# Fitting a helical minibinder to a phage single-stranded DNA-binding protein

The site in question is part helix and part strand, and it mixes greasy side chains with polar and charged ones. A binder has to cover that uneven surface closely enough to pay for the water it displaces, without stranding polar groups. The target is a single-stranded DNA-binding protein from an unclassified Caudoviricetes phage, and the binder is an 85-residue minibinder.

Target sequence: MNLNKIELIGRVCADPQVKTFDNGGKVCNLSIATNERAYKTSNGIEVQEKTDFHNVTFKGKLAEICGQYVTKGMELYVEGSLHYRRYTDSNNVERTISEIVVRSMQMGRKAGEGNQPPAGGYSGQQQPTQQMFTQNDDLPF

Starting binder: SSWRLEFLKAIEEALEAILKLLENRIEALKKSGGDPAAIEALEALRWRLLNFEIRVVQAIEEEEEAEGDDDEDEEEEEEEAEEEG

Backbone model:
């Protein structure tokens, strides 16, 4: 029995590029960024914000949908499996990269819809422009 | 192959057709300066239908894998109601 399942929600780093194989199959490669916010431990230690970038691959019909509808900055849910590829770079060094081969996705909001909550009047901005201290609606969870 | 696969493909084709009509309607309203609330409602519907089409595509791929005699050992043994008694 095997299980290989990855789920991510993140932001698309660049507009998708769809490639067509010789047999007519299609693939779309994306990078998705996930962000872990900064926090302070119970011991008072500050943990820095961390952003990870994930290589995500869509095949077949999902690649077509991705190419038609996915854009840079879009929030995207993906569900798939983790795979590793080896290749030799231009310096003859073998490299291993990971990729997530998608089986399902859901589209969220486009870039610029404001990922900040509209707290009483701060609507339409990319980020809060005023306070840097956190409020209870600054971080949903 | 199976009737389930043909049915799912018909649903997917219908969803694509509906999505194209919806996209055309949204663009027409934007170009003509239509009601912003109506445009927003149609865009929300479009996103829901698009996400539903994605689920249908996934179901088609699962049916194609099963007909291709792929492994089925990913099925979990969750005792849902597989026994009558």
């Amino acid at each position: 029995m095997n299980l290989n399942k990855i789920e991510l929600i993140g932001r698309v780093c660049a507009d998708p590029q769809v490639k067509t194989f010789d047999n007519g199959g299609k693939v779309c490669n994306l990078s998705i960024a996930t962000n872990e916010r900064a926090y302070k431990t119970s011991n008072g230690i500050e943990v820095q914000e961390k952003t990870d970038f994930h290589n995500v691959t869509f095949k077949g019909k999902l690649a077509e949908i991705c190419g038609q509808y996915v854009t840079k900055g879009m929030e995207l849910y993906v569900e798939g499996s983790l795979h590793y590829r080896r290749y030799t770079d231009s310096n003859n060094v073998e490299r291993t990269i990971s990729e997530i081969v998608v089986r399902s996705m859901q589209m969220g909001r486009k870039a610029g819809e404001g990922n900040q909550p509209p707290a009483g009047g701060y609507s339409g901005q990319q980020q809060p422009t005023q306070q840097m201290f956190t409020q209870n609606d600054d971080l949903p969870f | 192959s199976s009737w389930r696969l043909e049915f799912l493909k018909a649903i997917e084709e219908a969803l694509e057709a509906i999505l194209k009509l919806l996209e055309n309607r949204i663009e027409a309203l934007k170009k003509s300066g239509g009601d912003p609330a109506a445009i927003e409602a149609l865009e929300a519907l479009r996103w829901r239908l698009l996400n539903f089409e994605i689920r249908v595509v996934q179901a088609i791929e699962e049916e194609e894998e099963a007909e291709g005699d792929d492994d089925e050992d990913e099925e979990e043994e969750e005792e849902e109601a597989e026994e009558e008694g």

Every structure and outcome here is a computer prediction, and none has been measured. Each step makes one or more swaps in the incumbent, the best design so far, and is judged against it. The first incumbent is the starting binder, which has no reliably modelled position on the target.

## Step 1: W47D+L50F+N51L+E65D

Consider W47D+L50F+N51L+E65D, all in the binder's second helix, where the old residues have no known partners. The predicted effect is worse binding. The variant also fails to dock convincingly, so no contacts explain the drop. The starting design stays.

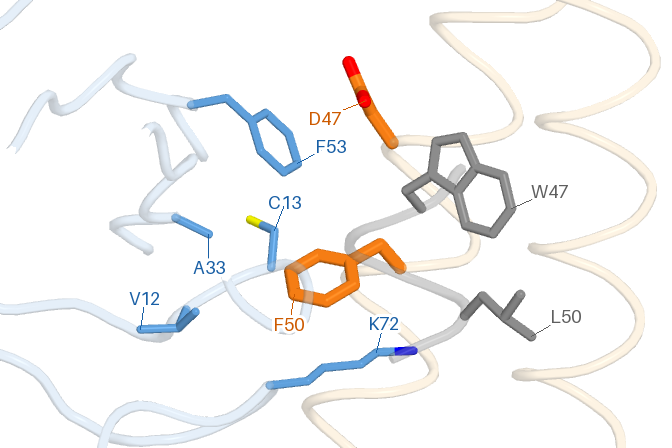
L50F and W47D near target A33 and F53, with the old binder laid onto the new pose; old side chains are gray, new ones orange and target residues blue. These views use one predicted model apiece and draw its polar contacts as dashes; the text follows the consensus of the predictions, so the two can differ.

## Step 2: E16M+E23W+I54N+E61F

Three binder glutamates become hydrophobic and an isoleucine becomes polar, again with no established contacts to lose. E16M+E23W+I54N+E61F is expected to weaken binding. Placement remains uncertain, no single swap can be blamed, and the set is dropped.

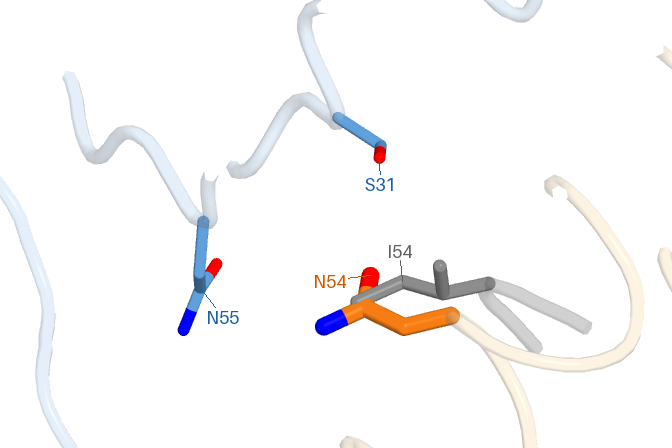
I54N with target S31 and N55, the old binder laid onto the new pose.

## Step 3: I54Y

Binder I54, in the second helix, has no assignable partner yet. According to the prediction, I54Y makes the binder worse at holding the target. Tyrosine is bulkier and more polar, but with neither design docked reliably, the cause is open. Isoleucine stays.

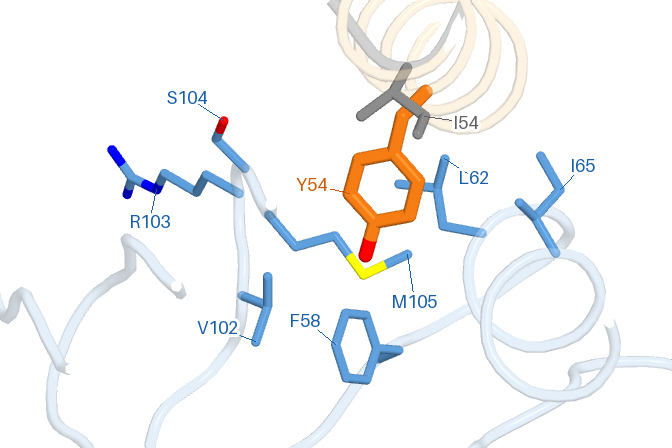
I54Y with target residues including L62, I65 and M105.

## Step 4: E12W+I54Y+V57Y+E65D

These swaps add three aromatic side chains and shorten an acid, at binder positions whose contacts are undefined. If we introduce E12W+I54Y+V57Y+E65D, the model gives looser binding. The extra hydrophobic surface brings no trustworthy pose, and the incumbent stands.

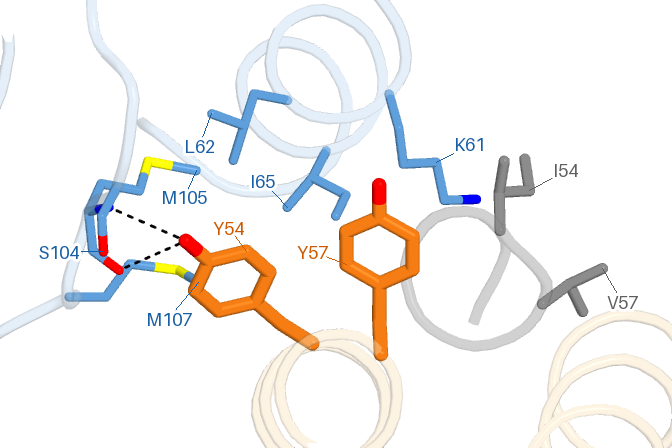
I54Y and V57Y near target K61, L62, I65 and M105, the old binder laid onto the new pose.

## Step 5: E23N+W47F

Binder E23 lies in the first helix and W47 in the second, neither with a defined partner. Swapping in E23N+W47F leaves a far stronger predicted binder, which becomes the incumbent.

There is now a credible complex. N23 hydrogen bonds to target Y69, while F47 rests against target M107, G108 and R109. Glycine has no side chain, so a ring can lie close to the backbone there, and phenylalanine may fit better than the larger tryptophan. Asparagine offers a hydrogen bond without a charge to desolvate. The swaps arrive together and share the credit.

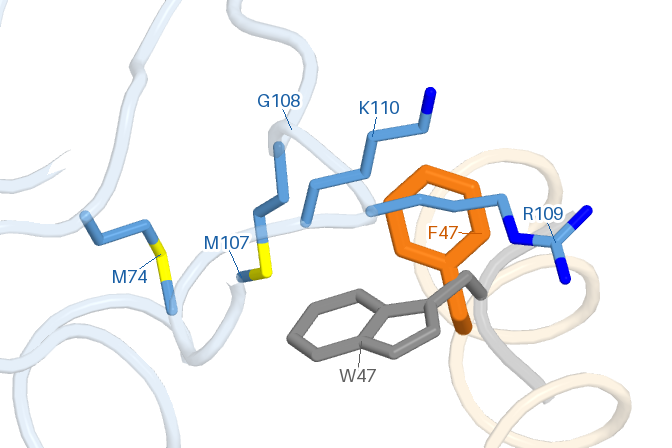
W47F with target residues including M107, G108 and R109.

## Step 6: E12A

Binder E12, in the first helix, forms a salt bridge with target K61. Consider E12A, which is predicted to leave binding about where it is. Alanine makes no lasting contact, so the bridge seems dispensable, perhaps because water competes well for exposed charges. The incumbent keeps E12.

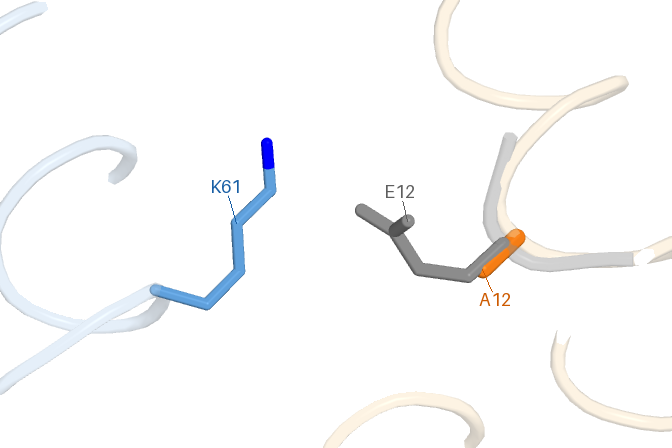
E12A and target K61.

## Step 7: I54F

In the docked incumbent, binder I54 sits against target L62, I65 and M105, a hydrophobic patch spanning helix and strand. I54F is expected to weaken binding. The ring retains I65 and M105 but trades L62 for M107. Since both residues are hydrophobic, shape is the likely problem, and isoleucine stays.

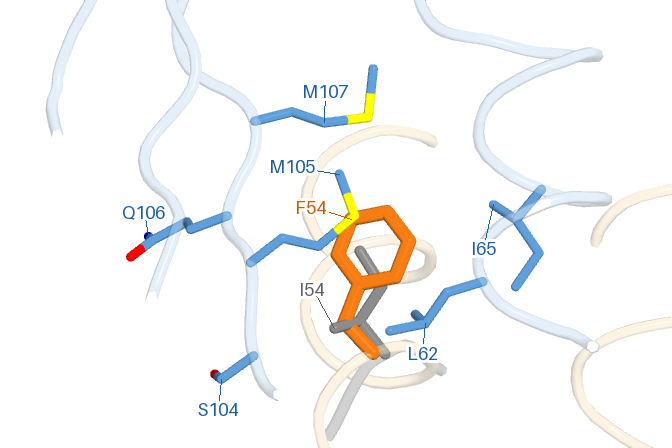
I54F with target L62, I65, M105 and M107.

## Step 8: N23L+N51S+I54D+E61Q

Binder N23 bonds to target Y69, and I54 covers the hydrophobic patch. Binder N51 leans on target Q106 and hydrogen bonds to the M107 backbone, while binder E61 only grazes target R103. According to the prediction, N23L+N51S+I54D+E61Q makes the binder far worse at holding the target.

The variant no longer docks reliably and is discarded. A charge facing the greasy patch is a plausible culprit, but both asparagines change too.

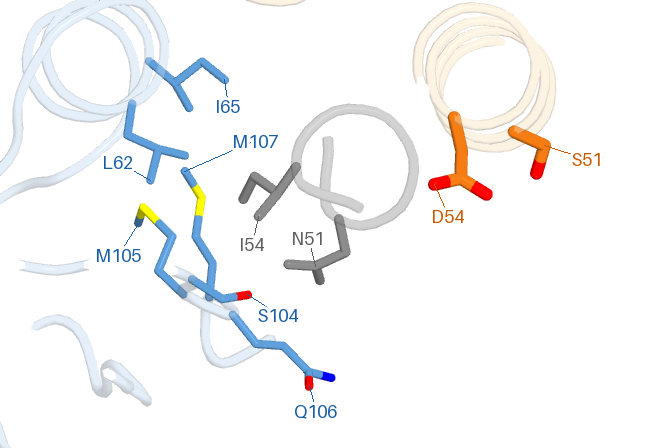
I54D and N51S near target L62, I65, M105 and M107, the variant laid onto the earlier design's pose.

## Step 9: I54Y

This time the swap is made in a docked binder, where I54 touches target L62, I65 and M105. If we introduce I54Y, we see much looser predicted binding, and the defined pose is lost. Tyrosine probably shares phenylalanine's shape problem and adds a hydroxyl that is costly to bury. I54 remains.

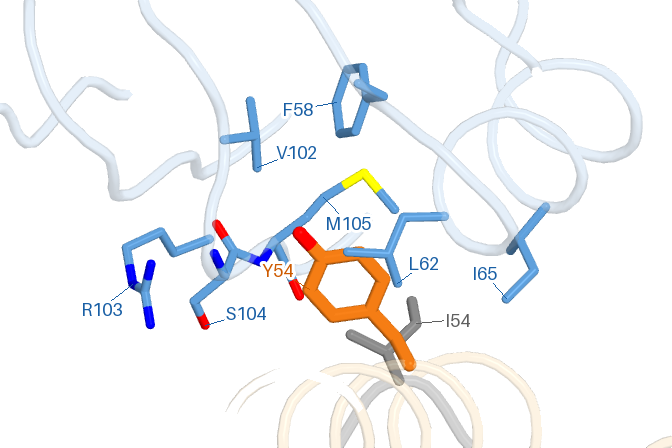
I54Y with target residues including L62, I65 and M105.

## Step 10: N23K+F47L

Binder N23 supplies the hydrogen bond to target Y69, and F47 covers target M107 through R109. Swapping in N23K+F47L leaves a weaker predicted binder.

K23 finds no stable partner, and L47 reaches M107 and G108 but not R109. The binder shifts, bringing its Q58 against target S104. The lost bond, the missing ring or both could be responsible. Neither swap is kept.

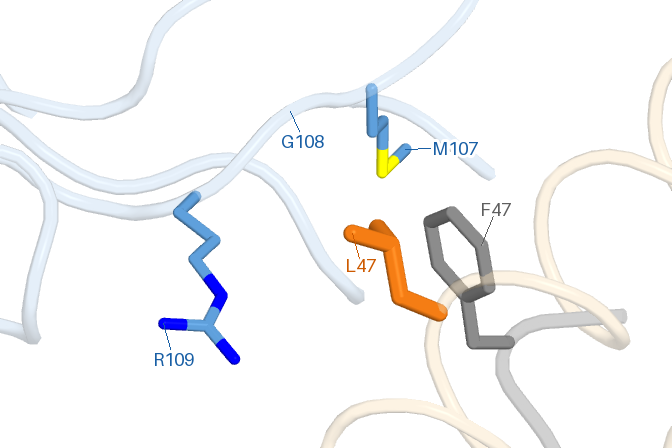
F47L with target M107, G108 and R109.

## Step 11: N23F+F47Q+R48D+I54V

Binder R48 has no regular partner, whereas N23, F47 and I54 engage target Y69, the M107 stretch and the hydrophobic patch, respectively. Consider N23F+F47Q+R48D+I54V, which is predicted to worsen binding greatly. No dependable pose survives, and the set is rejected. With so much changed, this says little about valine at 54 by itself.

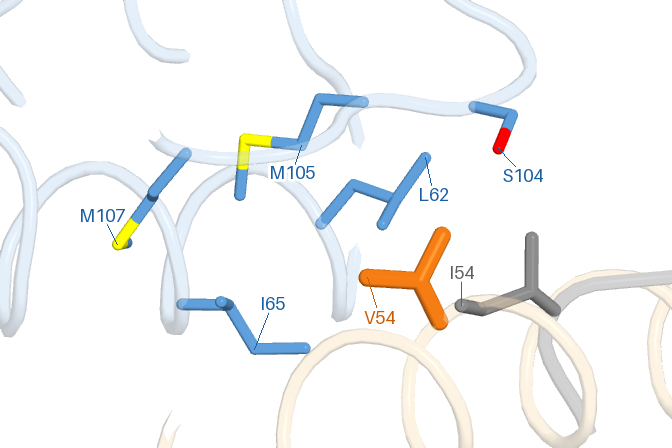
I54V with target L62, I65 and M105.

## Step 12: L19T+A44G+R46E+E53L

Binder L19 and R46 just brush target Y69, A44 makes no consistent contact, and E53 rests on target I65. L19T+A44G+R46E+E53L is expected to leave binding roughly as is.

T19 and E46 still skim Y69, G44 stays uninvolved, and L53 contacts I65. Binder N23 now lies against Y69 without its hydrogen bond, suggesting that the bond is not essential. These positions may be tolerant, or gains and losses may cancel. The incumbent is unchanged.

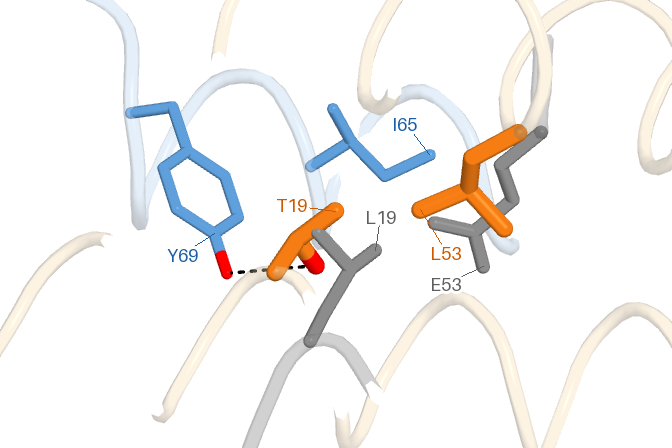
E53L and L19T with target I65 and Y69.

## Step 13: I54P

Binder I54 lies mid-helix against target L62, I65 and M105. According to the prediction, I54P makes the binder much worse at holding the target. Proline keeps L62 and M105 but loses I65, and the pose moves. Lacking a backbone NH, it probably distorts the helix as well as filling the space poorly. It is not adopted.

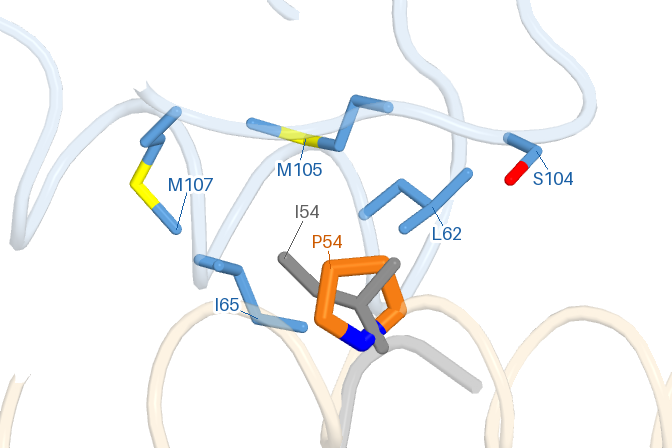
I54P with target L62, I65 and M105.

## Step 14: F47D+L50G

Binder F47 covers target M107 through R109, and L50, a helical turn away, touches target Y69 and M107. If we introduce F47D+L50G, the model shows far looser binding.

D47 ends up near target E113, and G50 hardly reaches M107. In the shifted pose, binder R46 approaches target K110 and N23 loses its bond to Y69. Binder L19 and Q58 gain contacts with target Y69 and S104, but the likely costs of lost packing and like-charge repulsion prevail. The incumbent stands.

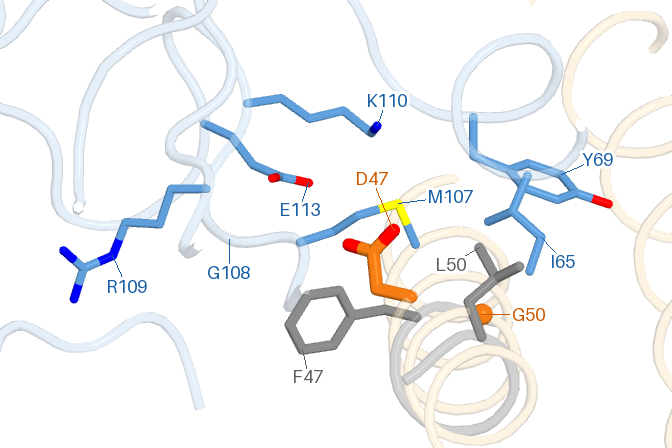
F47D and L50G with target residues including Y69, M107, K110 and E113.

## Step 15: F47M+I54P

Binder F47 lies on the target's M107 stretch, and I54 on L62, I65 and M105. Swapping in F47M+I54P leaves a much weaker predicted binder, with no reliable pose, so the pair is dropped. Proline alone is already very damaging, which leaves methionine at 47 unjudged.

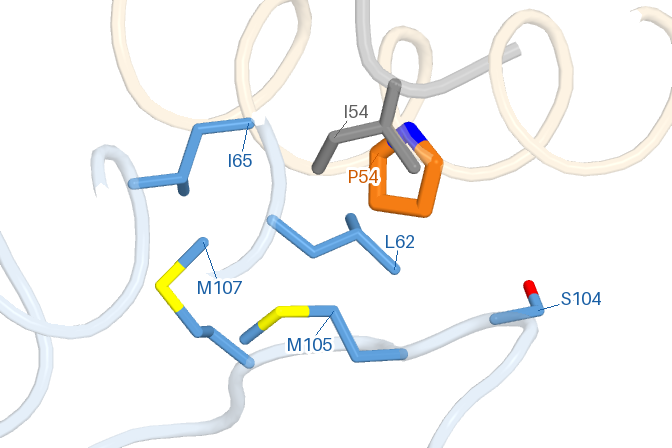
I54P with target L62, I65 and M105.

## Step 16: L50V

Binder L50 contacts target Y69 and M107. Consider L50V, which is predicted to improve binding and becomes the incumbent.

Valine keeps both partners. Elsewhere, binder Q58 settles against target S104, while N51 stops packing against target Q106 and I54 leaves target L62. A shorter hydrophobic side chain may let the helix seat more comfortably. The S104 contact is unlikely to be the whole reason, since it also appears in losing variants.

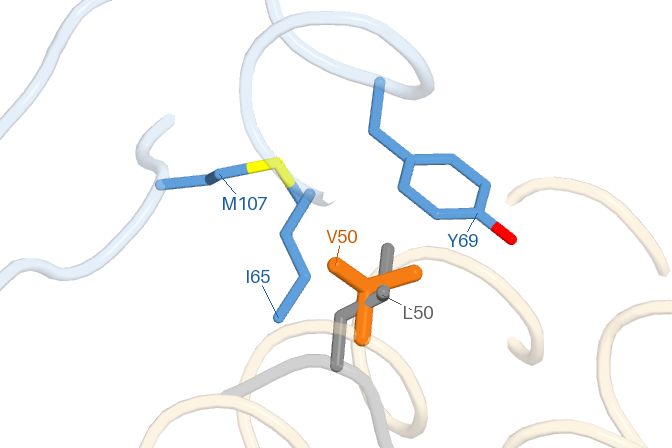
L50V with target I65, Y69 and M107.

## Step 17: S32A+E53L+Q58I+E76A

Binder S32 and E76 have no persistent target contacts. E53 rests on target I65, and Q58 touches target S104 and hydrogen bonds to the M105 backbone. S32A+E53L+Q58I+E76A is expected to improve binding, and all four swaps are kept.

L53 stays on I65, and I58 stays on S104 without the backbone bond. The alanines make no steady contact, and binder E16 loses its packing against target K61. Leucine plausibly suits I65 better than an acid does, but E53L was also part of the neutral set in step 12, and no swap here is isolated.

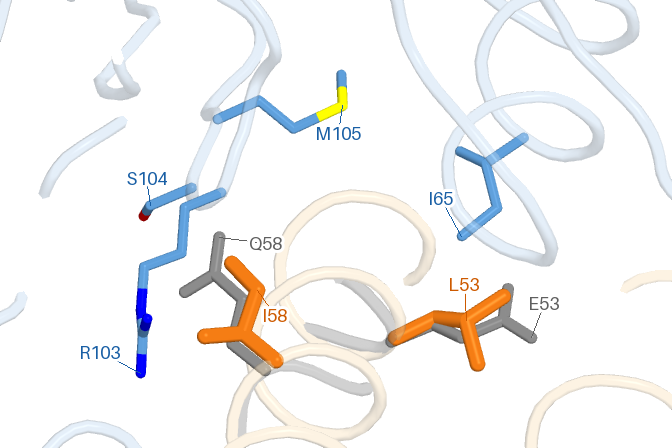
Q58I and E53L with target I65, R103, S104 and M105, the old binder laid onto the new pose.

## The resulting design

The best design overall carries E23N+S32A+W47F+L50V+E53L+Q58I+E76A. It has a confidently modelled interface and is predicted to bind far better than the start.

Final binder: SSWRLEFLKAIEEALEAILKLLNNRIEALKKAGGDPAAIEALEALRFRLVNFLIRVVIAIEEEEEAEGDDDEDEEAEEEEAEEEG

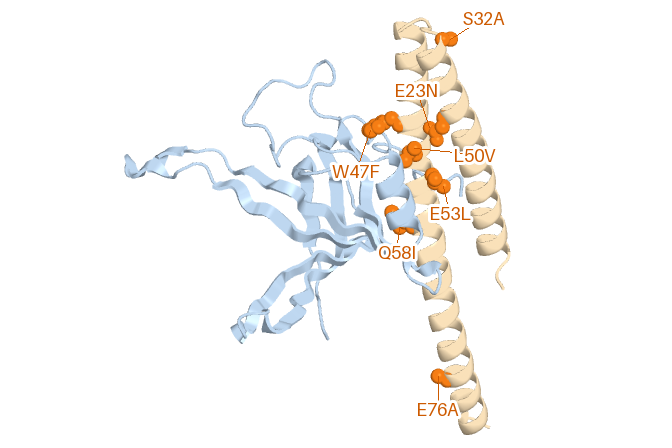
The whole final complex, with the target pale blue, the binder pale orange and side chains that differ from the start as orange spheres.

## What this target wants

The predictions favor a mostly hydrophobic stripe along the binder's second helix. Position 54 is the best tested, and isoleucine against target I65 and M105 beats phenylalanine, tyrosine and proline. At 50, compact valine beats leucine against target Y69 and M107. Phenylalanine at 47 covers target M107 and G108, although its support comes only from combined swaps. Binder L53, V57 and I58 extend the stripe over target I65, K61/L62 and S104, with none tested alone.

Polar residues complete the modelled interface. Binder N23 hydrogen bonds to target Y69, with R46 packed against the same tyrosine, and N51 bonds to the target's M107 backbone. Binder E12 and E16 pair with target K61, and binder E65 with target R103, though the E12 bridge appears optional.

The predictions argue most clearly against rings or proline at binder position 54. More tentatively, they disfavor acids at 47 or 54 and trimming 50 all the way to glycine. What they reward is an intact helix with hydrophobic side chains sized to the surface beneath them.